# Editing a nanobody against a bacterial Pleckstrin homology domain

The target was a Pleckstrin homology domain-containing protein from Bacillales.

Target sequence: MGTTMKNFLNNLTGNMSESTVNEAARKLKDLLVSNETVEKSFKIFRDAIVFTNLRIILIDVQGVTGSKVSYHSIPYKSIVSYEIETAGTLDLDSELKIYISGQAEPLKKEFKKGSNIKEVGQLIGEHLLHV

Starting nanobody (119 residues): QVQLQESGGGLVQAGGSLRLSCAASGITISKYPMAWYRQTPGKQRERIAIILSFGSTRYVDSVKGRFTISRDDAKNTMYLQMNSLIPEDTAVYYCNLVEILDGSYKDFWGRGTQVTVSS

Folding the sequences together gives this model.
Amino acid sequence: MGTTMKNFLNNLTGNMSESTVNEAARKLKDLLVSNETVEKSFKIFRDAIVFTNLRIILIDVQGVTGSKVSYHSIPYKSIVSYEIETAGTLDLDSELKIYISGQAEPLKKEFKKGSNIKEVGQLIGEHLLHV
Amino acid sequence: QVQLQESGGGLVQAGGSLRLSCAASGITISKYPMAWYRQTPGKQRERIAIILSFGSTRYVDSVKGRFTISRDDAKNTMYLQMNSLIPEDTAVYYCNLVEILDGSYKDFWGRGTQVTVSS
């Protein structure tokens, strides 16, 4: 978790100071349970999607200054379905919708043109495969 | 053309062990989830073990602790190590690879290999 997590957080937040990177690494580390590992992560502007062996963690940077960061956990077992919707003829932005058991509206996440939304969709789809 | 070919099936006594292999061609297996299924006469084919592209594995309760799914990326081959076999494990075993494209699932199958466990 040490160097790999620091490298991920540094890439996520851009040119943040080392002390700020260390603080963000501590917060993410505190969210993980003892047998939980990060499998893969994706940067989306100031936001990120982190795949662990147990859940998706959406990291949203909020506010004009980025002073608030939220961590939204989605256990794989709570996901009913997902879909990827692309923009039509103009800007090729894409939207990921995740349908969660017990929630009326899907969770929505926009991806800019050129983002690797297909790889994100593959990872979600793999974690939904049941025995 | 994607091809999956199982081998290693046969007759084995209860309590024994067997290792199934699934050699793949036309696709790099380390990029995709793969699974073992089995089918007994009169029943639907069931998924009993799965290995994800990053190496995570999952098993049905009836085989947990007895069966181990694995793969050798250099040989482009998936395995099922089957220990402590019981007559209820008698079935045709199928190799499966799942290609996931834009939320759609596409299955590739082997032809199957018979495993028979005698008491």
């Amino acid at each position: 978790m040490g160097t790999t997590m620091k490298n991920f957080l540094n890439n996520l937040t851009g040119n943040m100071s080392e002390s700020t990177v260390n603080e963000a690494a501590r917060k993410l580390k505190d969210l993980l349970v003892s047998n939980e590992t990060v499998e893969k992560s994706f940067k989306i502007f100031r936001d990120a999607i982190v795949f662990t062996n147990l859940r998706i963690i959406l990291i949203d940077v909020q506010g004009v200054t980025g002073s608030k960061v939220s961590y939204h956990s989605i256990p794989y077992k709570s996901i009913v379905s997902y879909e990827i919707e692309t923009a039509g003829t103009l800007d090729l932005d894409s939207e990921l919708k995740i349908y969660i058991s017990g929630q009326a509206e899907p969770l929505k996440k926009e991806f800019k043109k050129g983002s690797n939304i297909k790889e994100v969709g593959q990872l979600i789809g793999e974690h939904l495969l049941h025995v | 053309q994607v091809q999956l070919q199982e081998s290693g099936g046969g007759l084995v006594q209860a309590g024994g062990s067997l290792r199934l292999s699934c050699a793949a061609s036309g696709i790099t297996i380390s990029k995709y989830p793969m699974a073992w299924y089995r089918q007994t006469p009169g029943k639907q084919r069931e998924r009993i073990a799965i290995i994800l592209s990053f190496g995570s594995t999952r098993y049905v309760d009836s085989v947990k602790g007895r069966f181990t799914i694995s793969r050798d990326d250099a040989k482009n081959t998936m395995y099922l190590q089957m220990n402590s076999l019981i007559p209820e494990d008698t079935a045709v075993y199928y190799c499966n690879l799942v290609e996931i494209l834009d939320g759609s699932y596409k299955d590739f199958w082997g032809r199957g290999t018979q495993v028979t466990v005698s008491s």

The site centred on the target's C-terminal helix and tail, from Q122 to V131, with E39 on a nearby strand. Numbering is sequential along each chain, not by antibody convention. All structures and binding changes here were computed, not observed. Each mutant was made from, and compared with, the incumbent, the best design so far.

## L52→F + S53→G + F54→M + Y105→E

This mutant gave a large predicted loss and no reliable pose. Binder L52 and S53 had engaged target E126, while F54 and Y105 lay against the helix. Removing the serine hydroxyl or putting charge beside target L129 could each have been costly.

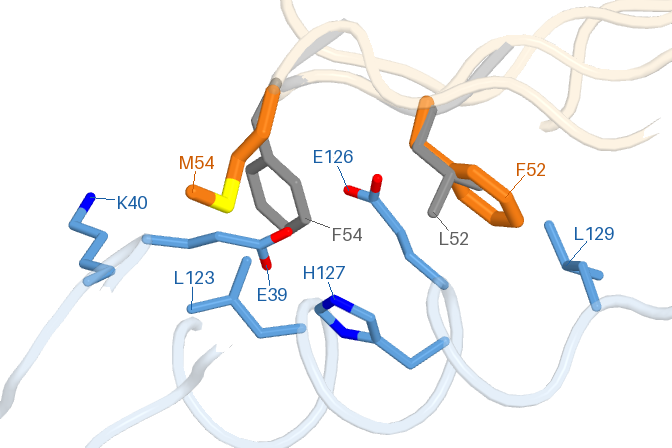
L52→F and F54→M overlaid on the incumbent's pose, old side chains gray and new orange, with target E39, L123 and E126 in blue. Only one of the repeated predictions is pictured each time, with dashes for its possible hydrogen bonds; some don't hold up in repeat predictions, and the text doesn't count them.

## F54→I + L101→D + D102→L + Y105→F

The predicted effect was positive, and this became the incumbent. In CDR2, I54 kept target E39 and L123 but traded H127 for K40, and binder R58 gained a salt bridge to E39. In CDR3, L102 reached target L90, D101 made no lasting contact, and F105 kept tyrosine's packing without its hydrogen bond. This mutant alone could not apportion credit.

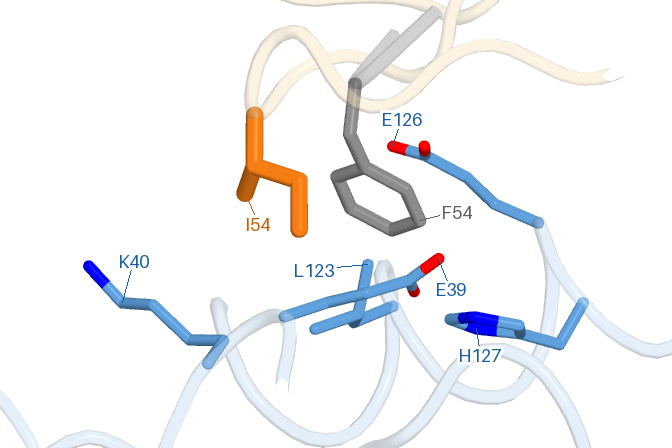
F54→I beside target E39, K40, L123 and H127.

## V98→L

V98→L was predicted to be deleterious. Both CDR3 residues touched target L129, so the contacts did not explain the loss; leucine may have been too bulky.

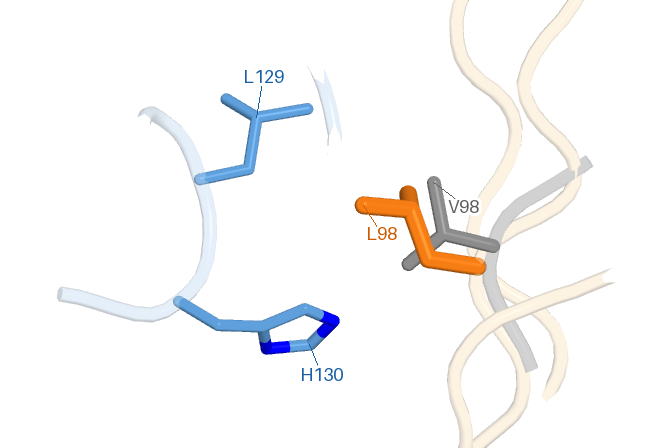
V98→L beside target L129 and H130.

## K31→Y + Y32→L + R58→N

A large loss was predicted, and docking became uncertain. Binder R58 had paired with target E39 and hydrogen-bonded to H127, which short, neutral asparagine would struggle to replace. The CDR1 edits near target Q122 may also have contributed.

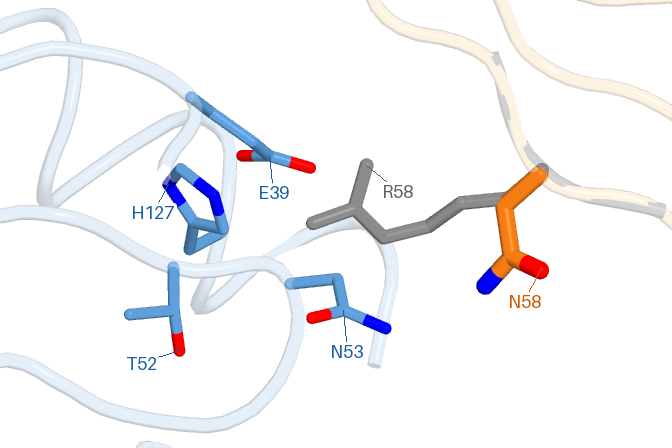
R58→N overlaid on the incumbent's pose, near target E39, N53 and H127.

## I54→S + I100→V + L102→I

The predicted effect was strongly negative, with no dependable pose. The edits shrank or reshaped hydrophobic side chains resting on the target: I54 on L123, I100 on Q122 and E126, and L102 on L90. Their combined packing probably suffered.

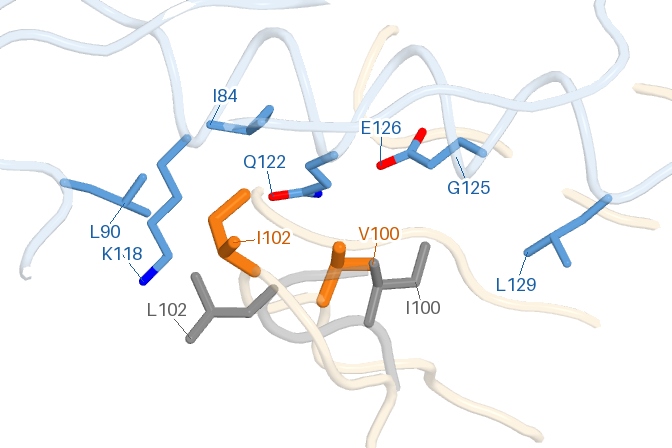
I100→V and L102→I near target L90, Q122 and E126.

## I54→F

Restoring phenylalanine alone caused a large predicted loss. The ring regained target H127 and left K40, while binder L52 lost its contact with H127 and S56 its packing on E39. The bulky ring apparently disturbed its CDR2 neighbours, suggesting that F54→I had contributed to the earlier gain.

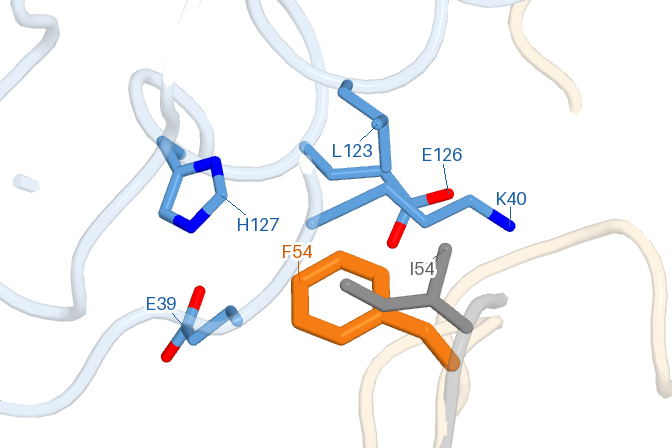
I54→F among target E39, K40, L123 and H127.

## T28→I + G103→N + S104→R

These edits brought a predicted gain and were carried forward. Neither I28 nor R104 held a target contact, and N103 only grazed target Y82 and E83. However, binder L102 gained a backbone hydrogen bond to Y82, so CDR3 may have settled better against that strand.

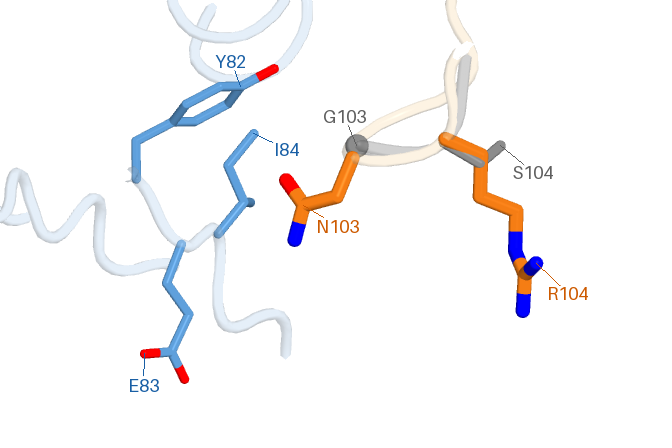
G103→N and S104→R near target Y82, E83 and I84.

## P33→R + I50→S + S56→H + N103→L

This combination was predicted to be strongly deleterious. Unlike proline, binder R33 touched target E126 but not L129. H56 still met target E39, and S50, like I50, had no stable contact. L103 left target Y82, and binder L102 lost its hydrogen bond there. Both helix and strand seemed less well held.

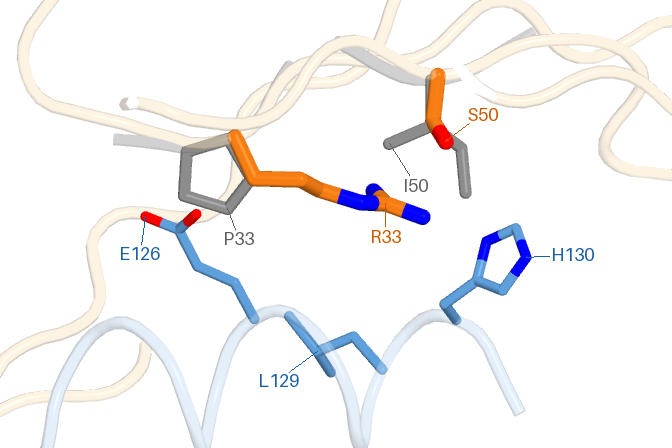
P33→R and I50→S near target E126, L129 and H130.

## I54→T

I54→T was predicted to be neutral, so isoleucine stayed. Threonine kept target K40 and L123 but lost E39. Both residues are β-branched, which suggested that compact shape mattered more here than hydrophobicity.

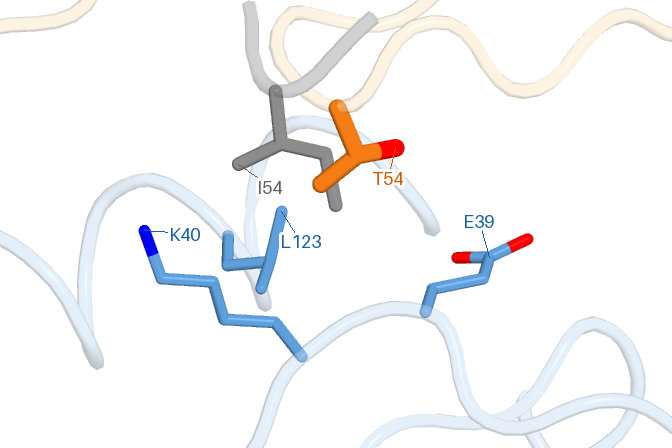
I54→T beside target E39, K40 and L123.

## Y32→S

The predicted effect was positive, and Y32→S joined the incumbent. Either CDR1 residue merely brushed target Q122, although binder I100 now contacted G125. That contact had also appeared in unimproved mutants, so the gain remained unexplained.

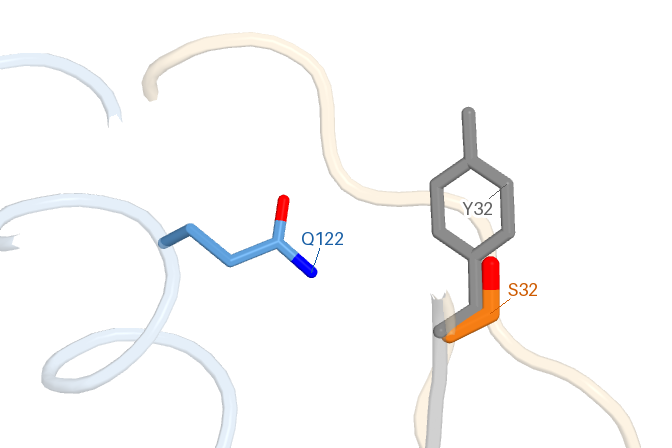
Y32→S near target Q122.

## S53→G + I54→E + L102→V

The mutant showed a large predicted loss and could not be placed reliably. Glycine removed the hydroxyl bonded to target E126, glutamate put negative charge near target E39, and valine shortened the side chain that by now rested on target I84. Any of these could have hurt.

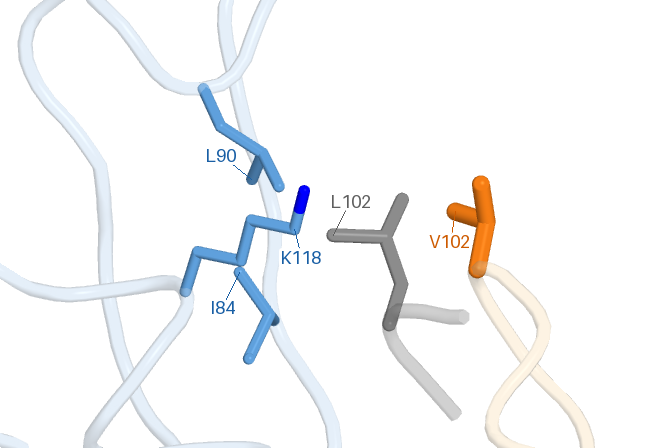
L102→V near target I84, L90 and K118.

## P33→G + L52→S + R58→Y + L102→S

Predicted binding suffered a large loss, leaving no trustworthy pose. Glycine and the serines removed nonpolar surface that had covered target L129, H127 and I84, and tyrosine could not reproduce arginine's salt bridge to target E39.

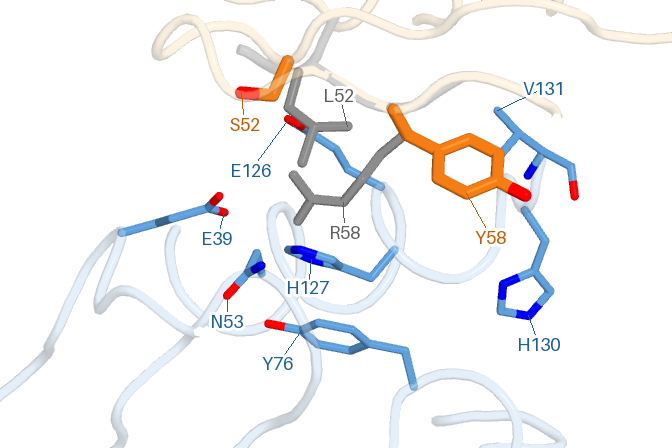
R58→Y and L52→S overlaid on the incumbent's pose, near target E39, E126 and H127.

## F105→Y

The predicted effect was negligible, and phenylalanine was retained. Tyrosine regained the hydrogen bond to the backbone of target G125 and still covered G125 and L129, but lost Y82. The hydroxyl appeared to be optional.

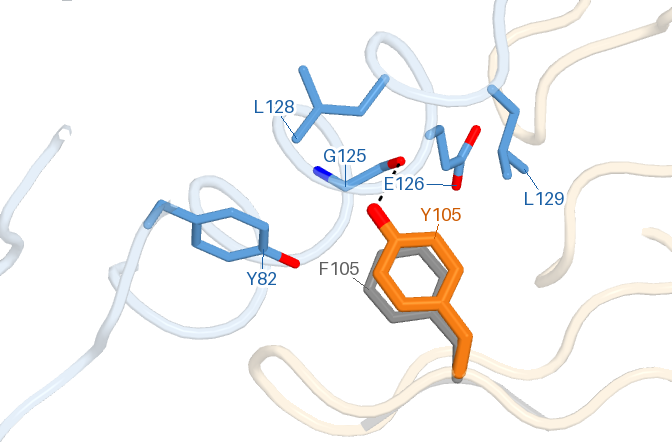
F105→Y beside target Y82, G125 and L129.

## I54→Q + S56→D + I100→L + N103→H

These edits were predicted to be highly deleterious, and the pose was unresolved. Binder S56 had hydrogen-bonded to target E39, which aspartate would probably repel. The other edits reshaped side chains against target L123, G125 and Y82, so no single cause stood out.

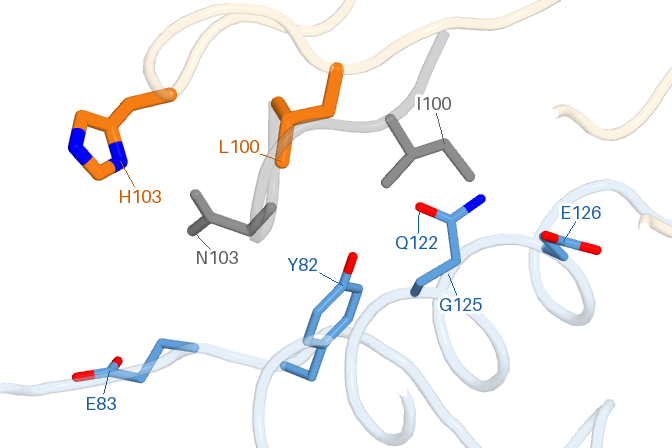
I100→L and N103→H overlaid on the incumbent's pose, near target Y82, Q122 and E126.

## F105→I

A large predicted loss followed F105→I. Isoleucine kept target L129 but lost G125 and Y82, and binder N103 also left Y82. Glycine exposes the helix backbone, which a flat ring probably covers better than a branched chain, consistent with tyrosine being tolerated.

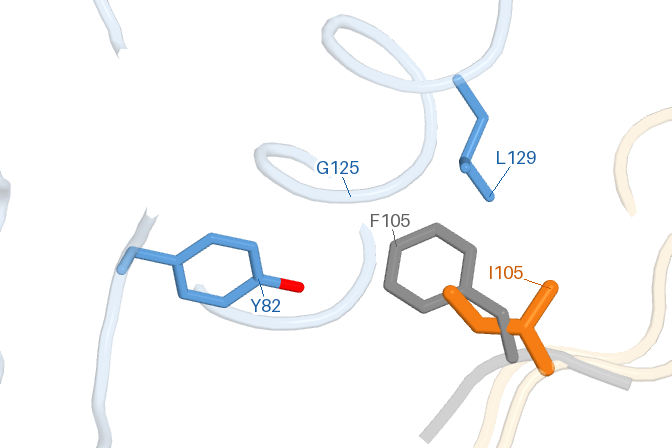
F105→I beside target Y82, G125 and L129.

## I50→V + L52→Y + I54→Q + R58→K

The predicted effect was sharply negative, with no credible pose. Valine offered less reach toward target L129 and V131, tyrosine added bulk at E126 and H127, and glutamine lacked β-branching. Lysine kept the charge but perhaps could not span target E39 and H127 as arginine had.

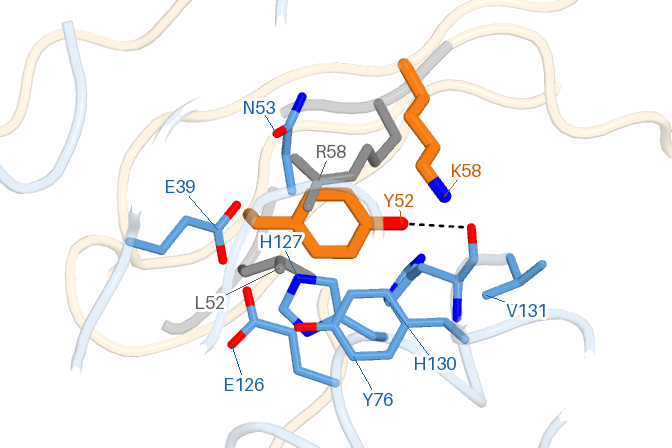
R58→K and L52→Y near target E39, E126 and H127.

## K31→R

K31→R was predicted to be neutral and was not adopted. Both residues bonded to target Q122 through their backbone, which probably made the side-chain swap immaterial.

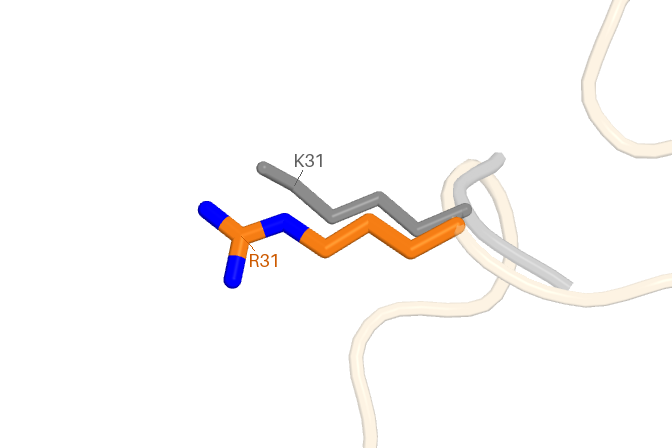
K31→R, with no target residue close enough to be drawn.

## P33→Y + S53→N + I54→P

This mutant produced a large predicted loss and no convincing pose. Tyrosine may have crowded target E126 and L129, asparagine may have spoiled serine's bonding to E126, and proline may have distorted CDR2.

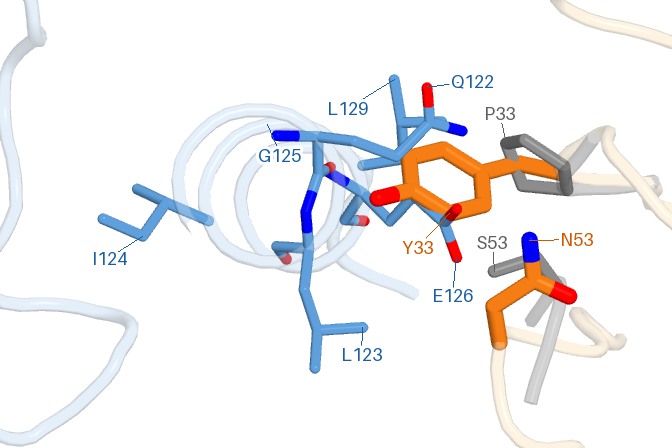
P33→Y and S53→N overlaid on the incumbent's pose, near target Q122, E126 and L129.

## The final design

The best design carried T28→I + Y32→S + F54→I + L101→D + D102→L + G103→N + S104→R + Y105→F. It showed a large predicted gain over the start and a confidently modelled interface.

Final sequence: QVQLQESGGGLVQAGGSLRLSCAASGIIISKSPMAWYRQTPGKQRERIAIILSIGSTRYVDSVKGRFTISRDDAKNTMYLQMNSLIPEDTAVYYCNLVEIDLNRFKDFWGRGTQVTVSS

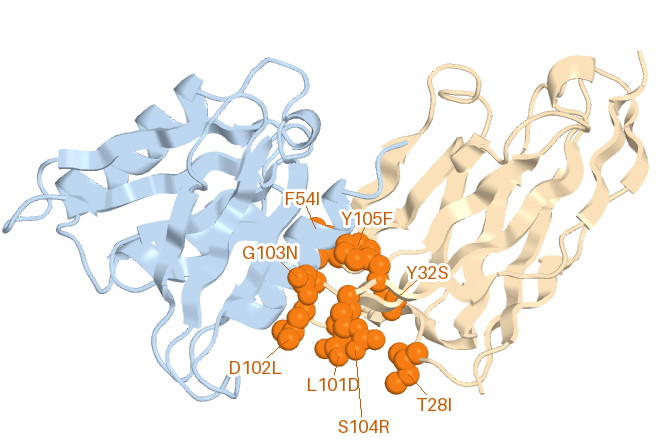
The final complex, target pale blue and binder pale orange, with side chains that differ from the start as orange spheres.

## What the predictions favor

The clearest preferences came from single edits. The predictions favor a compact, β-branched residue (isoleucine or threonine) at binder position 54 against target K40 and L123, and an aromatic ring at 105 over G125 and L129. They also favor valine over leucine at 98 and serine over tyrosine at 32.

The rest is less certain, resting on contacts and combined edits. The modelled interface used binder S53 to hydrogen-bond with target E126, and S56 and R58 to engage E39. Nonpolar P33, I50, L52 and I100 covered the helix and tail, with framework R47 and V60 at the tail's end, while L102 and N103 met the strand at target Y82 and I84.

The predictions argue against phenylalanine at 54 and isoleucine at 105 and, more tentatively, against acidic residues facing target E39, replacing R58, or changing several interface side chains at once.